The starting design is a 90-residue helical minibinder, modelled against a putative skeletal muscle troponin C from Entamoeba. Its first helix lies along a largely hydrophobic stretch of the target, and its third helix lends support alongside.

Target sequence: MTEADIKQVFDMIDTDHSGYLDIDEFVKACSQLIEGCEKESAVALFHMSDENGDGKMDFNEFKNMIEFYLKNSEEEDPYVLLFKRCDVNGDGVLDKKEVFDILQSIDPKITIQDVNETFDIYDTDKNGSLDFDEYMKMVEDIKSQ

Starting binder: GRRRFFESEEEEERRERRRRRQRKLFKLAMLAFLILIAMVALYRNGISVEEVIERAREIVDELKEKYPDLPDVIERMYERLVKLFLRLVQ

Modelled complex:
């Protein structure tokens, strides 16, 4: 599997040939391949790949996503993958900045006050970080809304 | 939410089954991207269209064994992979 092989698939999804995939193109591609796949899973993977946070995925970001998924192919849950991506130092927790980036990627109207309220609910030991279990509880509550 | 305080055991079990199904569907979506890229790679290395499609069939049949609760989804995934691959090589 070479860069050129990945590029052909990228170009097929990038139907307007802008050099970028937007979230709607990516969600559409996932939905066309697999019936019943919820938009939420595709959105989470897209935000994992959008390194500069501009709402667009260029070819290098797409390639990096494919390579990251190959390295983590036994993990089925996109929110677990997102946790692993954001836990840069590998200490098993996400700080407020990392949680803010995740939440704002899902809903750009999210404010720092929303993050503070989130931490009031889920950061039970008040150390300024969410561990994996607290993070997953937060995700589950967001998904049930 | 106060709705969660009144959730029955049966409702919680249904919600957990739905989450497990969604995780399987997500993994299948990512595998579909990988299969399509592999099909393109085989074609670019001189493998015939017909043989590429047959190799994809073999992978899909293995996936049906791994995910026996989703055979129709996986079969339609195969049909869509073949259609997309044919568009790329035509």
């Amino acid at each position: 599997m070479t860069e050129a092989d990945i590029k052909q698939v990228f170009d097929m999804i990038d139907t307007d040939h802008s050099g970028y995939l937007d979230i709607d193109e990516f969600v559409k591609a996932c939905s066309q391949l697999i019936e019943g796949c919820e938009k939420e899973s595709a959105v989470a993977l897209f935000h994992m790949s959008d390194e500069n946070g501009d709402g667009k995925m260029d070819f290098n970001e797409f390639k990096n996503m494919i390579e990251f998924y190959l390295k983590n192919s036994e993990e089925e849950d996109p929110y677990v993958l997102l946790f692993k991506r954001c836990d840069v130092n590998g200490d098993g927790v996400l700080d407020k900045k990392e949680v803010f980036d995740i939440l704002q990627s899902i809903d750009p109207k999210i404010t720092i006050q929303d993050v503070n309220e989130t931490f009031d609910i889920y950061d039970t030991d008040k150390n300024g970080s969410l561990d994996f279990d607290e993070y997953m509880k937060m995700v589950e509550d967001i998904k049930s809304q | 939410g106060r709705r969660r305080f009144f959730e029955s055991e049966e409702e919680e079990e249904r919600r957990e089954r739905r989450r497990r199904r969604q995780r399987k569907l997500f993994k299948l979506a990512m595998l579909a991207f990988l299969i399509l890229i592999a099909m393109v790679a085989l074609y670019r290395n001189g493998i015939s269209v017909e043989e590429v499609i047959e190799r994809a069939r073999e992978i899909v049949d293995e996936l049906k064994e791994k995910y026996p609760d989703l055979p129709d989804v996986i079969e339609r995934m195969y049909e869509r992979l073949v259609k997309l691959f044919l568009r790329l090589v035509q």

The binder's Phe26, Met30, Phe33, Leu36 and Ile37 form a nonpolar face, with Phe33 settled among the target's Ile13, Phe26, Cys30 and Leu33. Around this face, binder arginines pair with acidic target residues such as Asp5, Glu35 and Glu38. Every structure and binding change described here is computed, and none is measured. Each variant is built on the incumbent, the best design so far, and compared with it.

After R19E and M30Q, the binder is predicted to hold the target about as tightly as the incumbent does. On helix 1, binder Arg19 pairs with target Glu140. Glutamate there faces a like charge but finds a new partner in target Lys143, which may compensate. Binder Gln30 rests against target Leu45 and Tyr69 just as methionine does. The starting design stays.

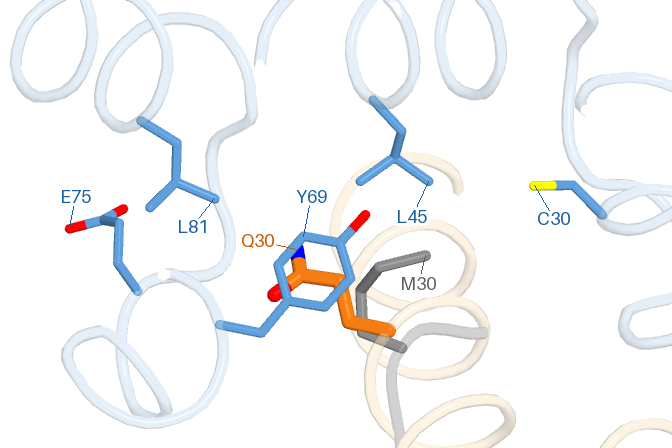
M30Q near target Leu45 and Tyr69, with the old side chain gray, the new one orange and target residues blue. Each close-up shows one of several predicted models, with close polar atoms joined by dashes; a bond that most other predictions lack is treated as absent in the text.

Should Q22M and M77K be made, predicted recognition deteriorates sharply. In the incumbent, binder Gln22 hydrogen bonds to the backbone of target Gly36 and Glu38, while Met77 on helix 3 leans on target Ile34. The variant has no reliable pose, so its contacts cannot be read. Losing a polar anchor and putting a charge beside a hydrophobic residue are both plausible costs.

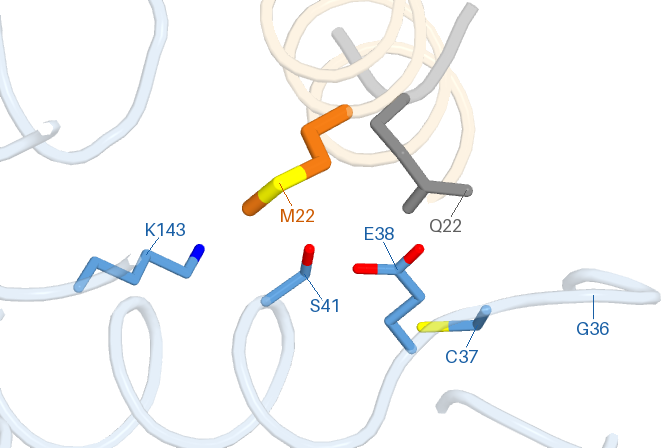
Q22M with target Gly36, Cys37, Glu38 and Ser41.

Modelling L31M with R80H appears to leave binding unaffected. Binder Leu31 only grazes target Tyr69, and methionine finds no lasting contact. On helix 3, His80 gives up the arginine's salt bridge to target Glu35 but keeps its hydrogen bond to the backbone of target Gln32. That salt bridge seems dispensable, though the variant offers no reason to replace the incumbent.

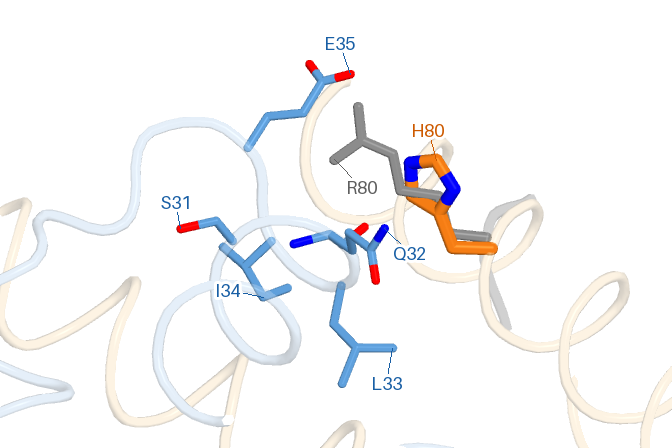
R80H beside target Gln32, Leu33 and Glu35.

Under R76I and R80K, the modelled interface becomes neither stronger nor weaker. Both binder arginines lose their salt bridges to target Glu35. Ile76 still touches that glutamate, and Lys80 preserves the bond to the target's Gln32 backbone. Charge pairs at an edge often add little because water competes for them, which may be the case here. Neither swap is kept.

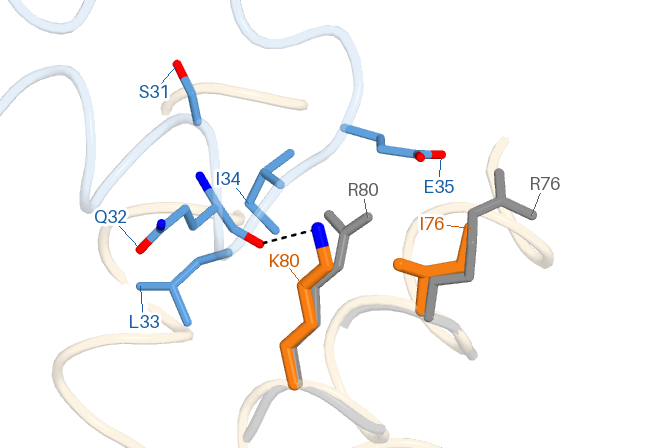
R80K and R76I alongside target Gln32, Ile34 and Glu35.

Benchmarked against the incumbent, the variant with Q22Y and M30E ranks lower for predicted binding. Binder Tyr22 hydrogen bonds to target Glu38 and reaches Asp107 and Pro108, but the glutamine's backbone bonds are gone. Binder Glu30 touches target Tyr69 and lets go of Leu45, a poor neighbor for a charge. The pose shifts and the binder's salt bridges rearrange, so the loss cannot be assigned to one swap.

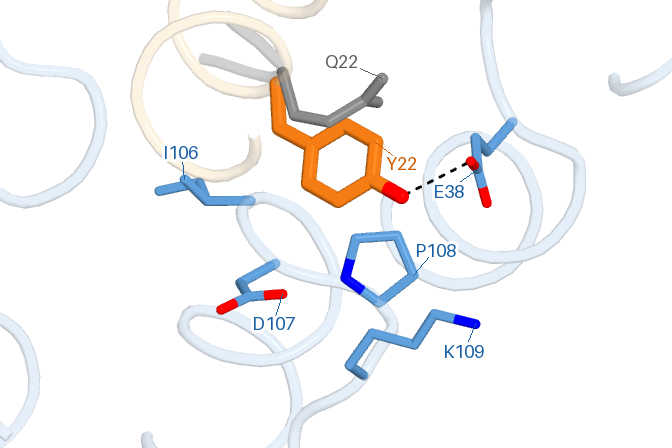
Q22Y near target Glu38, Asp107 and Pro108, with the old binder laid onto the new pose.

For A29I with L88I, predicted affinity is higher than the incumbent's. Binder Ala29, in the middle of helix 1, reaches only target Ile34, whereas isoleucine also meets Cys30 and Cys37. On helix 3, binder Ile88 adds target Gln8 and Val9 to the leucine's contact with Met12. Binder Phe33 also gains target Phe62. Fuller nonpolar packing is the likely benefit, and both swaps enter the new incumbent.

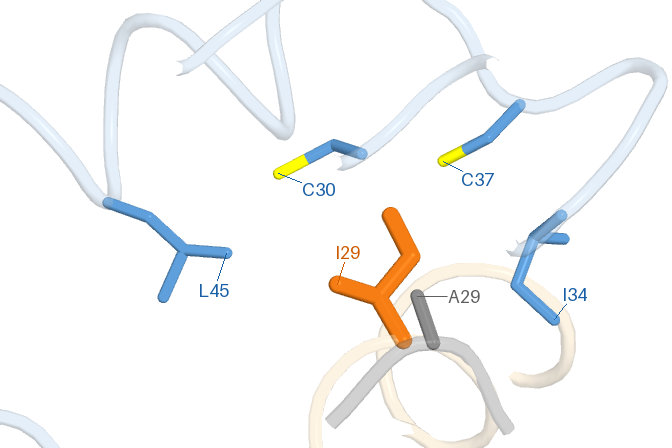
A29I among target Cys30, Ile34 and Cys37.

With R3K and L36F, the binder is expected to grip more loosely than this incumbent. Binder Arg3, in a loop, merely brushes target Ser144, and lysine makes no regular contact. Binder Phe36 touches target Met12 as well as the leucine's partner, Val9. The contacts do not explain the decline, although a rigid ring may fit this spot less comfortably than leucine.

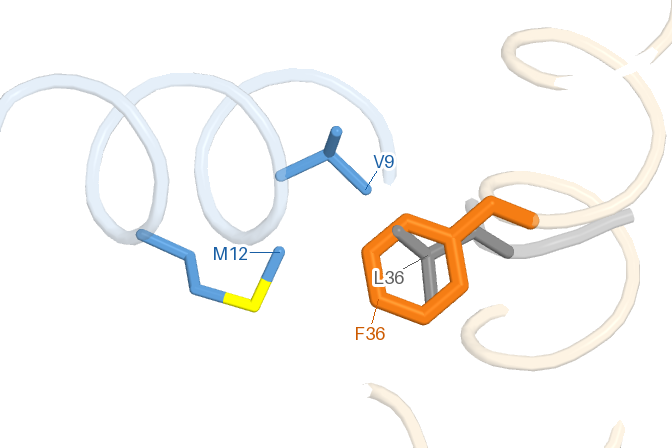
L36F against target Val9 and Met12.

If F33Y and I88S are introduced, predicted recognition continues essentially unaltered. Binder Tyr33 stays against target Ile13, Cys30 and Leu33 but loses Phe26 and Phe62. Binder Ser88 gives up target Val9 and hydrogen bonds to Gln8, perhaps offsetting the lost packing. This tolerance hints that position 29 matters more than 88 in the earlier gain, without proving it. The incumbent stands.

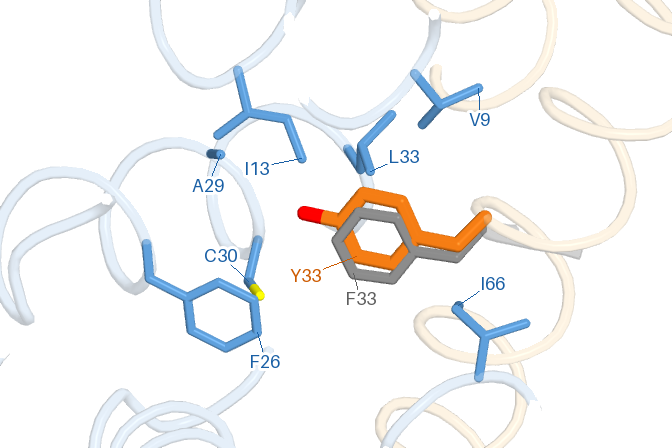
F33Y surrounded by target Ile13, Phe26, Cys30 and Leu33.

The model suggests that Q22E with L36Y severely impairs binding. Binder Glu22 loses the backbone bonds to target Gly36 and Glu38 and only skims Ser41. Unlike glutamine, a charged glutamate side chain cannot donate a hydrogen bond, and the acidic target Glu38 may repel it. Binder Tyr36 contacts target Val9 and Met12, while binder Leu84 comes away from Met12 and Leu33, possibly crowded by the ring. Either swap could contribute.

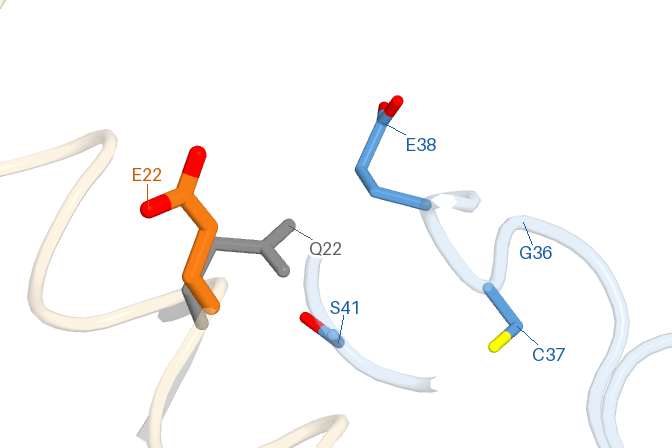
Q22E near target Gly36, Glu38 and Ser41.

Under M77I and R80F, the computed interface becomes much weaker. Binder Ile77 still touches target Ile34. Binder Phe80 lies against target Gln32 and Leu33 but can make neither the salt bridge to Glu35 nor the backbone hydrogen bond to Gln32. Histidine and lysine both keep that hydrogen bond and are tolerated, so a polar group may matter here more than charge. The branched isoleucine could also be responsible, since binder Leu28 loses its contact with target Ile34.

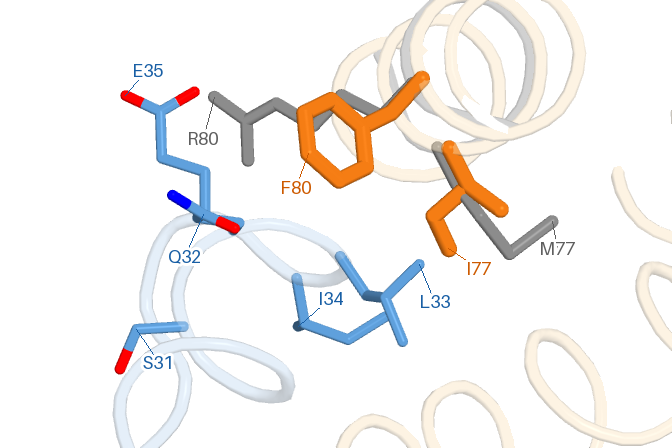
R80F and M77I beside target Gln32, Leu33, Ile34 and Glu35.

Set against the incumbent, the variant carrying L34I and L36E ranks far lower for predicted binding. The original binder leucines rest on target Leu70 and Val9, respectively. No trustworthy pose emerges for the variant. Chemistry casts more suspicion on Glu36, which would bring a charge onto a nonpolar patch, while isoleucine at 34 keeps that position hydrophobic.

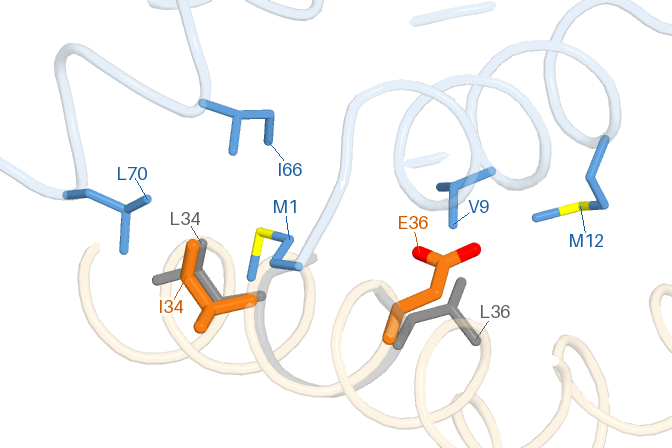
L34I and L36E near target Val9, Met12 and Leu70, with the variant laid onto the earlier design's pose.

With M30L and L31D, expected affinity rises above the incumbent's. In that design, binder Met30 touches only target Tyr69, and Leu31 has no consistent partner. Leu30 restores the contact with target Leu45, and Asp31 hydrogen bonds to Tyr69. The tyrosine thus has both a nonpolar neighbor and a polar partner, which suits its mixed chemistry. Binder Arg19 also gains a salt bridge to target Asp107. The swaps share the credit, and this variant becomes the incumbent.

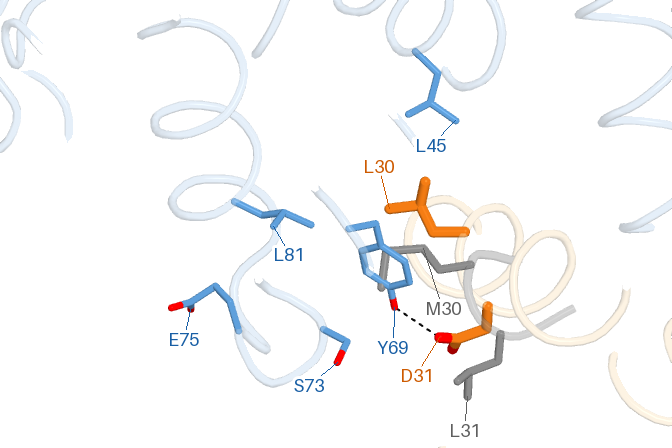
M30L and L31D around target Leu45 and Tyr69.

After L30R and V73M, the binder is predicted to hold on less tightly. Binder Arg30 keeps target Leu45 and Tyr69 and adds a hydrogen bond to the Glu75 backbone. On helix 3, binder Met73 leans on target Ile34, which valine scarcely reaches. However, binder Phe26 loses target Leu82 and binder Lys27 slips off Tyr69. The cost of placing a charge against Leu45 may outweigh the new contacts, though the swaps are not separated.

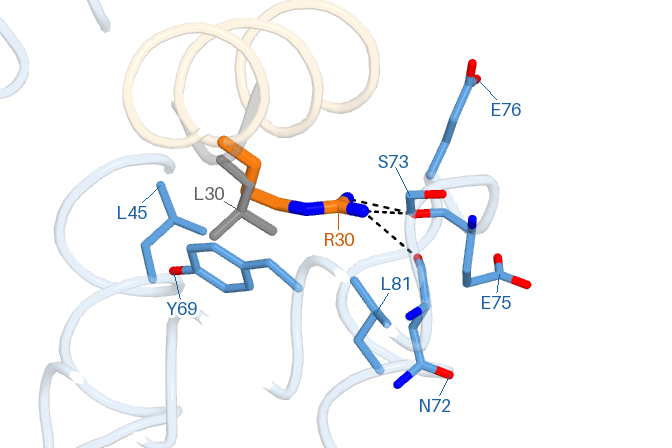
L30R with target Leu45, Tyr69 and Glu75.

Should R23K and K24H be made, modelled recognition stays much the same. Binder Lys23 lies against target Pro78, Tyr79 and Ile106 as arginine does, now with the like-charged target Lys143 nearby. Either long side chain seems able to supply this packing. Binder position 24 stays clear of the target before and after, and the incumbent is unchanged.

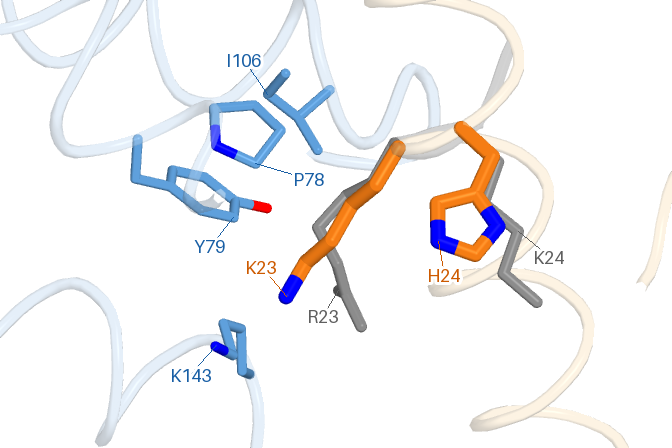
R23K and K24H with target Pro78, Tyr79, Ile106 and Lys143.

The pairing of K24H with N45E appears to leave predicted binding where it is. Neither of these helix 1 positions has a stable contact with the target in either design. Altering their charge probably matters little for that reason, and neither swap is carried forward.

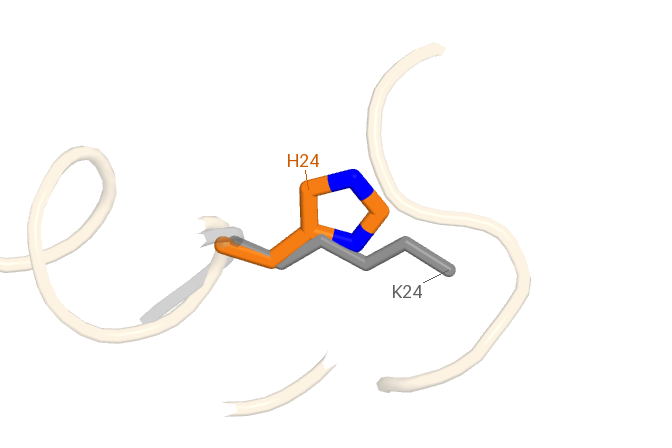
K24H, with no target residue close enough to be drawn.

Under K24H and L34I, the predicted interface is about as strong as the incumbent's. Binder His24 again stays away from the target. Binder Ile34 keeps the leucine's contacts with target Tyr69 and Leu70 and adds Ile66, while binder Phe33 loses Ile66. Isoleucine's acceptability here points toward L36E as the cause of the earlier steep drop, although the background design differs. The incumbent remains.

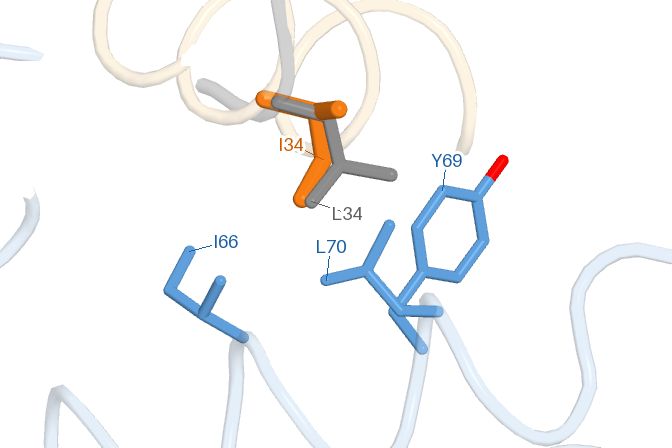
L34I against target Ile66, Tyr69 and Leu70.

The best design overall carries A29I, M30L, L31D and L88I. It has a confidently modelled interface and ranks far above the starting design for predicted binding.

Final binder: GRRRFFESEEEEERRERRRRRQRKLFKLILDAFLILIAMVALYRNGISVEEVIERAREIVDELKEKYPDLPDVIERMYERLVKLFLRIVQ

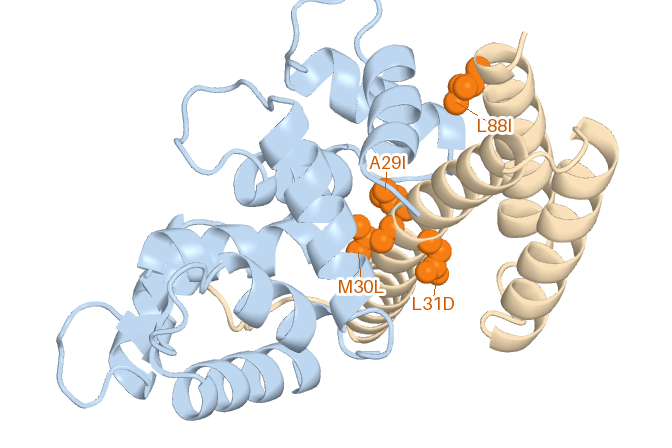
The final complex, with the target pale blue, the binder pale orange and side chains that differ from the start as orange spheres.

For this target, the predictions favor a continuous hydrophobic face on binder helix 1. Phe26 and Leu30 cover target Leu45, Ile29 sits among target Cys30, Ile34 and Cys37, and an aromatic ring at 33 occupies the pocket by target Ile13 and Leu33. Leucine or isoleucine at 34 meets target Leu70, and Leu36 and Ile37 cover target Val9. Helix 3 extends the surface, with Met77 on target Ile34 and Leu84 and Ile88 on target Met12.

At the margins, the predictions favor glutamine at binder position 22 beside target Glu38, aspartate at 31 to bond with target Tyr69, and a polar side chain at 80. The salt bridges to target Glu35 look optional, and binder positions 24 and 45 appear permissive. The swaps to avoid are charges at 30 or 36, aromatic rings at 36, phenylalanine at 80, and replacements for Gln22 or Met77. Each is seen only alongside another swap, so these cautions are inferences from paired changes.